Engineer: Let's start with the two sequences. The target is a PadR family transcriptional regulator from Alphaproteobacteria, possibly one domain of the full protein.
Target: MARAPNTSPQAIKLFSAMVSGANQWRHGYDLMQASGLKSGTLYPLLIRLTESDLLESQWSETEGGRPRARQVYRLTKNGISFASSLLAEECVRDLFKPVASP
The binder is a nanobody, numbered here sequentially along its chain.
Starting binder: QVQLQESGGGLVQPGGSLRLSCAASGRTLSTYPTSWFRQAPGKEREFVAVAIWMVDKIFYADSVQGRFTVSRDDAKNTVYLQMNSLKPEDTAVYYCAIGNFYRGRLELDYWGQGTQVTVSS

A model of the two together, with the target as the first chain:
């Protein structure tokens, strides 16, 4: 039995950011903001998940004629299924706790 | 903005059935986790079910597993809770909620007003 790679708390935070609006391409900076991950954690994770076919990447068009394009990322179909299943499993336990509110 | 309205509650005998509806406006349900909770008098709100539509997975609390079924009608933007084999312990106000995943947590951002279900012999 392989412990499912890419199930770390950091991966879970990244998947949380990407599963909503999964069709949208996202810059790494936007993913740092949405996930709360720092660049030193985020970019190695993006590379690993892309190598695992859970993410796909492409170069974005440069903004305002800037000389450098930046990579954008989104979940693949496999990535959506993997991420959604992982989030469901990891986050369902929180629902058994009393909900403070409304 | 986003509004949820539950309906279909009522008084029913033990062993009976009810179907609750949760109609949504301001947001399409198809990609957002949708959940049901209930709150009995004097108790804290407790989880009943959650549907993760993107992977067609529905999770139920142990106390309702096998008796309750969640479904949806996308054309009506409505989620249903079919409750069969009802017991007095199912008596509660039932709430639906729509959530989103945020940094490893399921946040339930929008809640309905609730519909009363009473199961009495």
């Amino acid at each position: 039995m392989a412990r499912a790679p890419n199930t770390s708390p950091q991966a879970i935070k990244l998947f949380s950011a990407m599963v909503s609006g999964a069709n949208q391409w996202r810059h790494g900076y936007d993913l740092m903001q949405a996930s709360g991950l720092k660049s030193g954690t985020l970019y190695p994770l993006l590379i690993r998940l892309t190598e695992s076919d859970l993410l796909e990447s492409q170069w974005s068009e440069t903004e305002g004629g800037r000389p450098r394009a930046r990579q954008v990322y989104r979940l693949t179909k496999n990535g959506i299924s993997f991420a959604s299943s992982l989030l469901a499993e990891e986050c369902v336990r929180d629902l058994f706790k009393p909900v403070a509110s409304p | 903005q986003v509004q949820l309205q539950e309906s279909g509650g009522g008084l029913v005998q033990p062993g009976g059935s009810l179907r609750l509806s949760c109609a949504a406006s301001g947001r399409t349900l198809s990609t957002y986790p949708t959940s049901w909770f209930r709150q009995a008098p004097g108790k804290e709100r407790e989880f009943v079910a959650v549907a993760i539509w993107m992977v067609d997975k529905i999770f139920y609390a142990d106390s309702v597993q096998g008796r309750f079924t969640v479904s949806r009608d996308d054309a009506k933007n409505t989620v249903y809770l079919q409750m069969n084999s009802l017991k007095p312990e199912d008596t509660a106000v039932y709430y639906c909620a729509i959530g989103n995943f945020y940094r490893g947590r399921l946040e339930l951002d929008y809640w309905g007003q609730g519909t009363q279900v009473t199961v009495s012999s």
How does it sit?

Analyst: Every structure and every outcome we discuss is a model's prediction, not a laboratory measurement. In the modelled complex, the nanobody covers a largely greasy helical surface. From CDR2, V50 lies against the target's V92 and L95, I52 against A88, F59 against A88 and V92, M54 against V19, and V55 against S81 and S84. From CDR3, F101 sits among S16, L87 and C91, while L106 and L108 both meet L95. The polar anchors are also in CDR3: R103's side chain hydrogen-bonds to the backbone of Q33 and A34, and G104's own backbone hydrogen-bonds to S16. Framework residues F37, E44, R45, F47 and W111 touch the target's C-terminal stretch, from L95 to P102.

Engineer: This design is the first incumbent. Take V55Q in CDR2, which swaps a compact greasy side chain for a longer polar one. How does binding shift, if at all?

Analyst: It shifts sharply downward, by prediction, so the incumbent stays. V55 rests against the target's S81 and S84; with Q55 the model finds no dependable placement for the binder. A likely reason is that the longer, polar side chain fits poorly here.

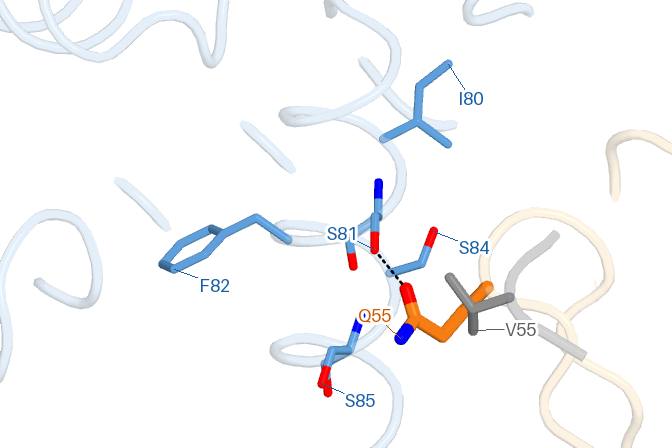
Close-up of V55Q, with the old side chain in gray, the new one in orange, and the target's I80, S81, F82, S84 and S85 in blue. Each close-up shows one of several predicted models, with close polar atoms joined by dashes; a bond that most other predictions lack is treated as absent in the text.

Engineer: Now CDR3. If Y102N were made, replacing an aromatic side chain with a small polar one, would binding to the target suffer?

Analyst: Yes, binding is predicted to suffer, plainly though not drastically. The incumbent is kept. Y102 has only light contact with the target's S16 and A34, and N102 touches the same two just as lightly. The contacts therefore don't explain the loss.

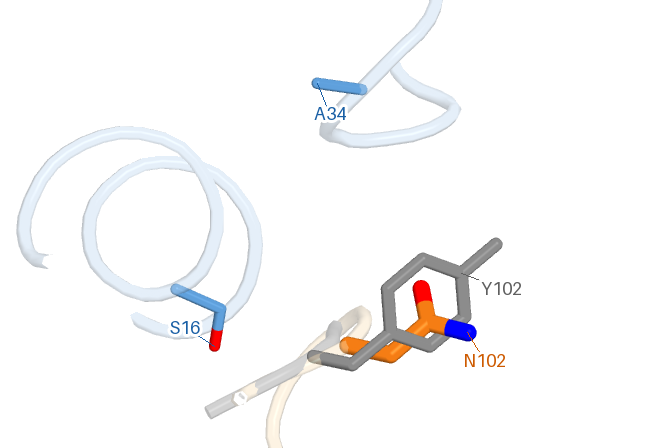
Close-up of Y102N beside the target's S16 and A34.

Engineer: One position back is F101. True or false: with F101L, the binder no longer binds the target as well as the incumbent?

Analyst: True; it is predicted to bind far less well, and the substitution is dropped. F101 fits among the target's S16, L87 and C91. L101 is still greasy but has no ring, and the model no longer places the binder with confidence. The aromatic ring itself probably matters here.

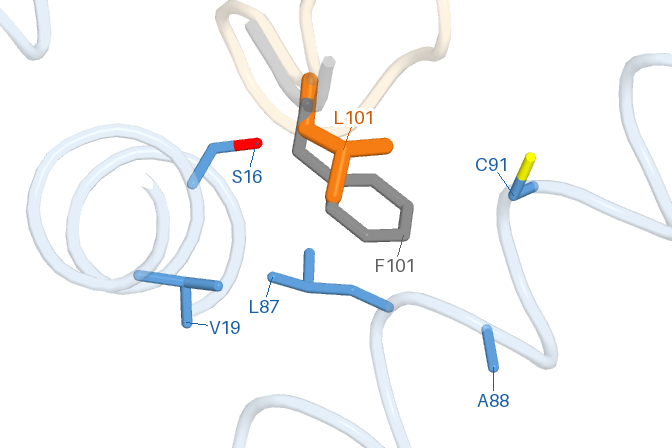
Close-up of F101L, with the target's S16, V19, L87, A88 and C91.

Engineer: F101W keeps an aromatic side chain but makes it larger. Would that be a step backward for this binder?

Analyst: Yes, predicted binding worsens greatly, so F101 remains. Its contacts with S16, L87 and C91 are not reliably replaced, because W101 also leaves the model without a trustworthy pose. Since W is aromatic too, size is the likelier problem this time.

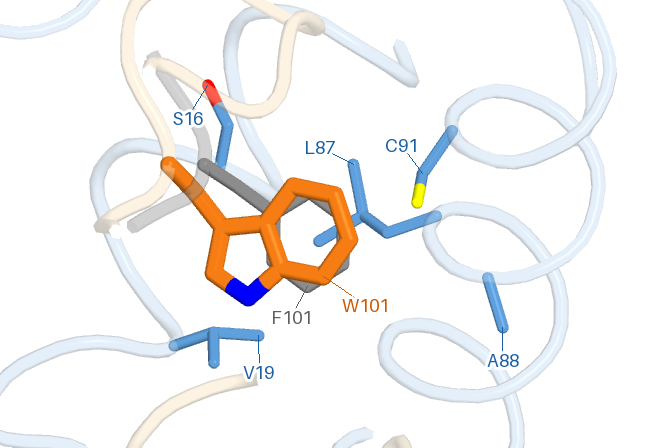
Close-up of F101W, with the target's S16, V19, L87, A88 and C91.

Engineer: Back to position 102, this time with a long, positively charged side chain. Does Y102R make this a weaker binder of the target?

Analyst: Yes, much weaker, according to the prediction, and the incumbent stands. Y102's light contact with the target's S16 and A34 gives way to an interface the model can't settle. The added positive charge may be unwelcome, but so slight a starting contact can't account for so large a loss.

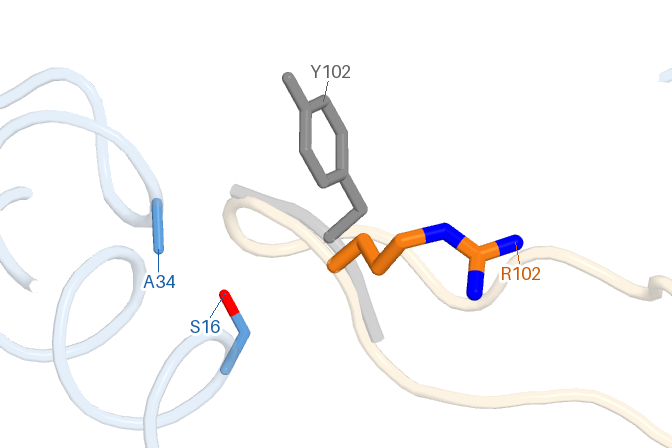
Close-up of Y102R beside the target's S16 and A34.

Engineer: In CDR2, F59V trades a ring for a smaller greasy side chain. How does binding shift, if at all?

Analyst: It shifts strongly downward in the prediction, and F59 is retained. F59 lies against the target's A88 and V92, whereas V59 yields no confident arrangement. V is just as nonpolar, so the loss probably reflects its smaller size and missing ring.

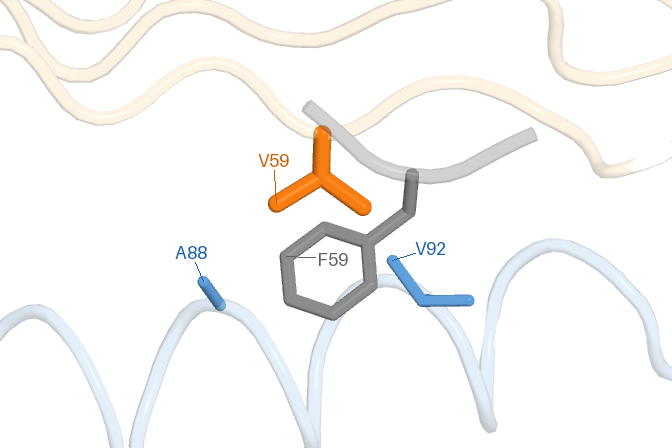
Close-up of F59V, with the target's A88 and V92.

Engineer: If M54I were made, also in CDR2, one greasy side chain would replace another. Would binding to the target suffer?

Analyst: Yes, predicted binding suffers badly, so M54 stays. M54 reaches the target's V19; with I54, no binding pose can be relied on. Both side chains are hydrophobic, so greasiness alone isn't enough. The longer, unbranched M may simply suit the spot better.

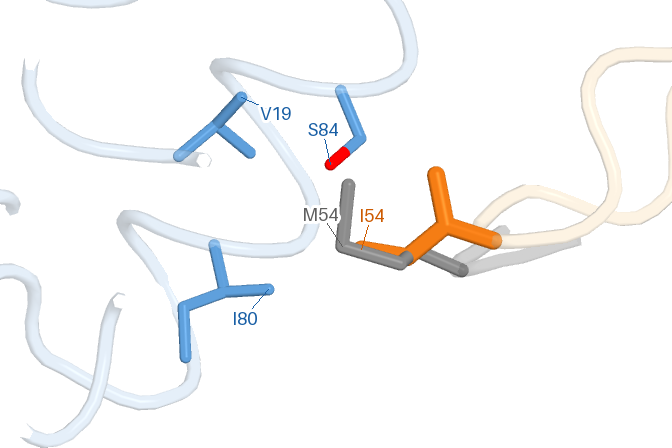
Close-up of M54I, with the target's V19, I80 and S84.

Engineer: Next is L108F, late in CDR3, which puts a ring where there was none. True or false: the binder no longer binds the target as well as the incumbent?

Analyst: False; it is predicted to bind better, and L108F is carried forward in the new incumbent. Both L108 and F108 sit against the target's L95, so the larger aromatic surface may suit that greasy neighbor. Elsewhere the picture is mixed: V55 gains S85, while F37 loses L95 and V99, and E44 loses P98.

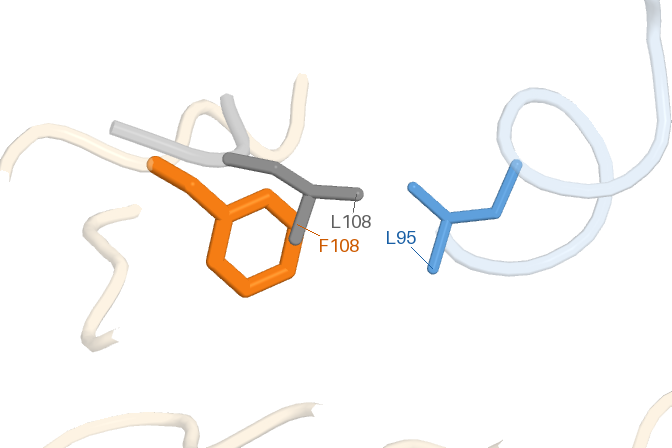
Close-up of L108F beside the target's L95.

Engineer: With F108 in place, consider Y32V in CDR1, a large aromatic side chain exchanged for a small greasy one. Would it be a step backward for this binder?

Analyst: No, a step forward in the prediction, and Y32V joins L108F in the incumbent. Y32 rests on the target's S20, and V32 has no lasting contact with the target at all. The contacts don't explain the gain; they suggest only that the Y32 contact is dispensable.

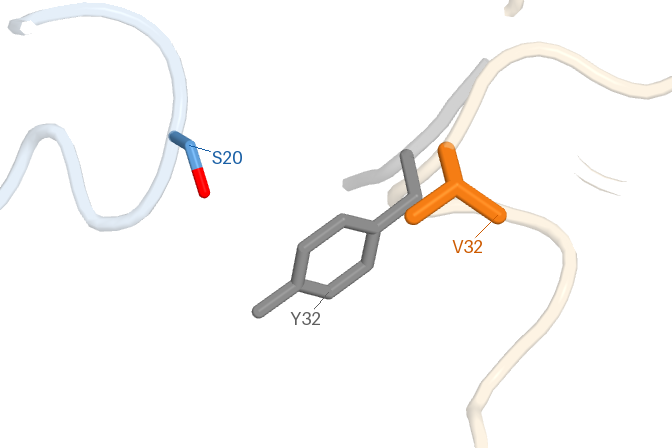
Close-up of Y32V beside the target's S20.

Engineer: On that background, R103V in CDR3 removes a positive charge and leaves a short greasy side chain. Does it make this a weaker binder of the target?

Analyst: Yes, far weaker, as modelled, so R103 is kept. Its side chain hydrogen-bonds to the backbone of the target's Q33 and A34 and lies against S35 and G36. V103 can't form those hydrogen bonds, which probably contributes to the loss of any confident pose.

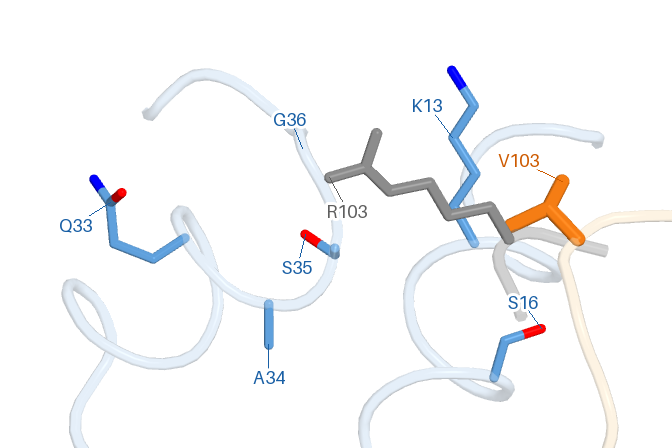
Close-up of R103V, with the target's K13, S16, Q33, A34, S35 and G36.

Engineer: What if the new ring at position 108 is stripped away entirely? How does binding shift, if at all, with F108G?

Analyst: It shifts far downward, on the model's account, and F108 holds its place. F108 covers the target's L95. G108 has no side chain to do so, which fits the absence of a dependable pose.

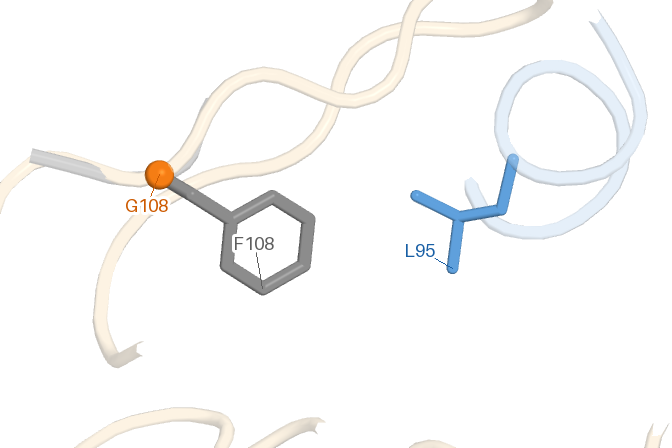
Close-up of F108G laid onto the earlier design's pose, with the target's L95.

Engineer: R103Q keeps a polar side chain but drops the charge. If it were made, would binding to the target suffer?

Analyst: Yes, binding is expected to suffer, though less severely than with R103V. The incumbent is unchanged. Q103 still touches the target's S35, but the hydrogen bonds to Q33 and A34 are gone, as is the contact with G36. F59 gains F96, evidently not enough to compensate. Polarity alone seems a poor substitute for R's longer, charged side chain.

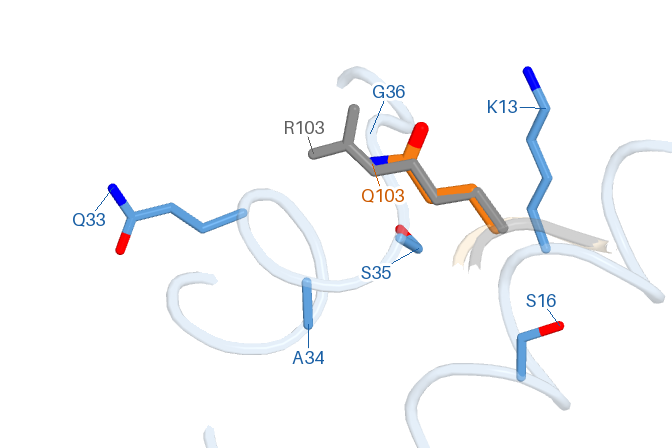
Close-up of R103Q, with the target's K13, S16, Q33, A34, S35 and G36.

Engineer: Beside it, G104K adds a long charged side chain where there is none. True or false: the binder no longer binds the target as well as the incumbent?

Analyst: True; it is predicted to bind far less well, and G104 remains. G104 contributes a hydrogen bond from its backbone to the target's S16. K104 also has a backbone, but the model can't place this variant confidently. The added bulk and charge are the likely trouble.

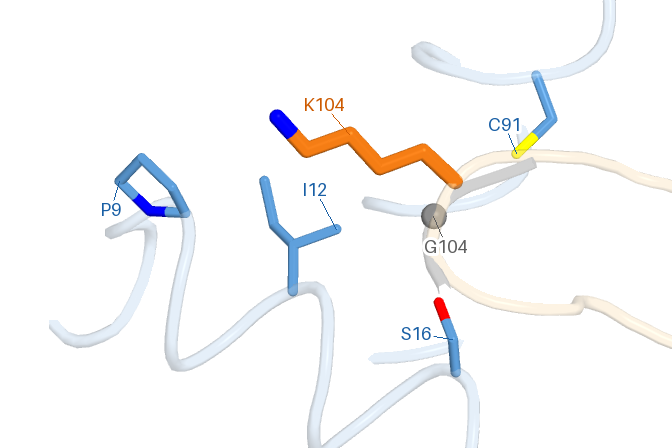
Close-up of G104K, with the target's P9, I12, S16 and C91.

Engineer: Return to position 101 for F101G, which removes the side chain altogether. Would it be a step backward for this binder?

Analyst: Yes, predicted binding worsens greatly, and F101 stays. Without a side chain, G101 can't fill the space F101 occupies among the target's S16, L87 and C91, and no reliable pose emerges. That missing greasy contact is the probable cause.

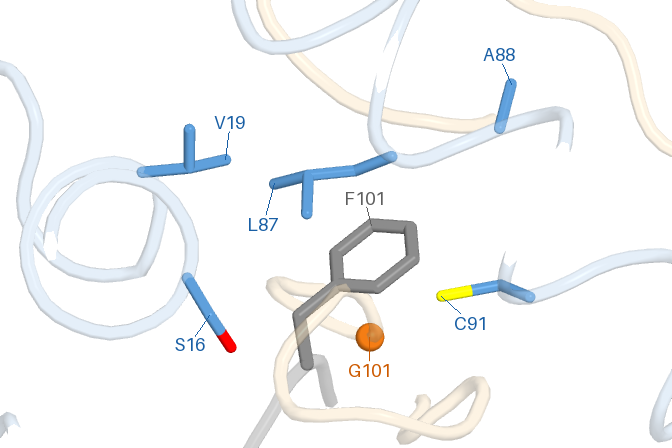
Close-up of F101G, with the target's S16, V19, L87, A88 and C91.

Engineer: F108Y keeps the ring and adds a hydroxyl. Does it make this a weaker binder of the target?

Analyst: Yes, weaker by prediction, a plain loss rather than a collapse, so F108 is retained. Y108 still lies against the target's L95, just as F108 does, so the listed contact doesn't separate them. The polar hydroxyl may be a poor match for greasy surroundings.

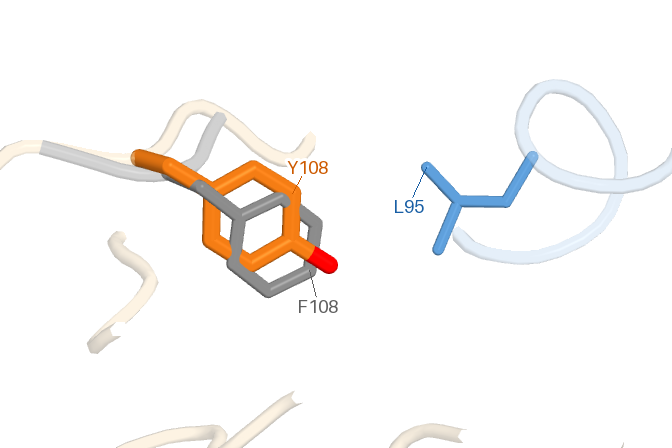
Close-up of F108Y beside the target's L95.

Engineer: Back in CDR2, V55A trims a greasy side chain to a smaller one. How does binding shift, if at all?

Analyst: It shifts upward, the model predicts, and V55A is carried forward. V55 touches the target's S84 and S85; A55 keeps only S84. Fewer contacts yet a better prediction suggests that a small, nonpolar side chain suits this spot, though the contacts alone don't show why.

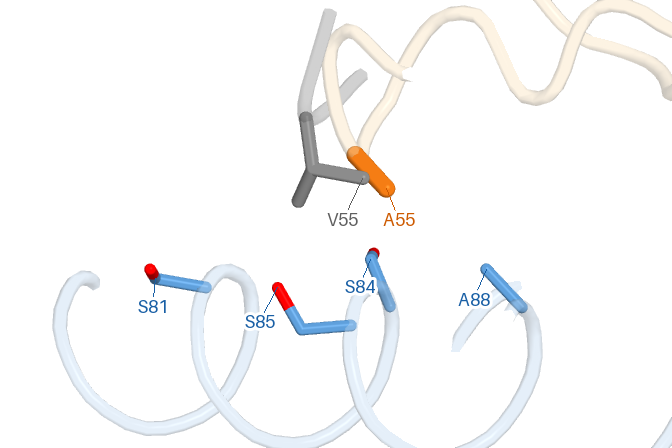
Close-up of V55A, with the target's S81, S84, S85 and A88.

Engineer: That was the last round. Where does the design end up?

Analyst: The overall best is the incumbent carrying L108F, Y32V and V55A.
Final binder: QVQLQESGGGLVQPGGSLRLSCAASGRTLSTVPTSWFRQAPGKEREFVAVAIWMADKIFYADSVQGRFTVSRDDAKNTVYLQMNSLKPEDTAVYYCAIGNFYRGRLEFDYWGQGTQVTVSS
It is predicted to bind far better than the starting design, with a confident interface. The main CDR2 and CDR3 contacts persist, and K57, which no round changed, now forms a salt bridge with the target's E89. That bridge can't be credited to any one substitution.

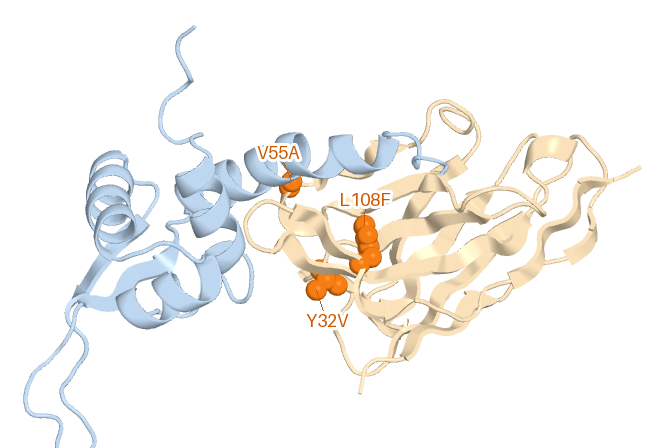
The whole final complex, with the target in pale blue, the binder in pale orange, and the side chains that differ from the start as orange spheres.

Engineer: So what does this target want from a binder?

Analyst: The predictions favor a greasy CDR2 and CDR3 surface against the target's helices, held by a few precise polar contacts. Position 101 favors F beside S16, L87 and C91; L, W and G all fare far worse. Position 108 favors F against L95, ahead of L, Y and G. Position 59 favors F over V near A88 and V92. V50, I52, F47 and L106 add greasy contacts, but none was tested.

For polar contacts, the predictions favor R at 103, reaching the backbone of Q33 and A34, and G at 104 over K, next to S16. At 55 they favor small and nonpolar: A beats V, while Q, tried only on the starting design, does badly. M54 is preferred to I, though its contact with V19 isn't among those listed for the final interface. Y102 is preferred to N or R despite touching little, and V32 to Y32 despite losing a contact, so contact lists are an incomplete guide.

What the predictions advise against is shrinking or removing the key rings, oversizing the one at 101, or putting charge at 102 or 104.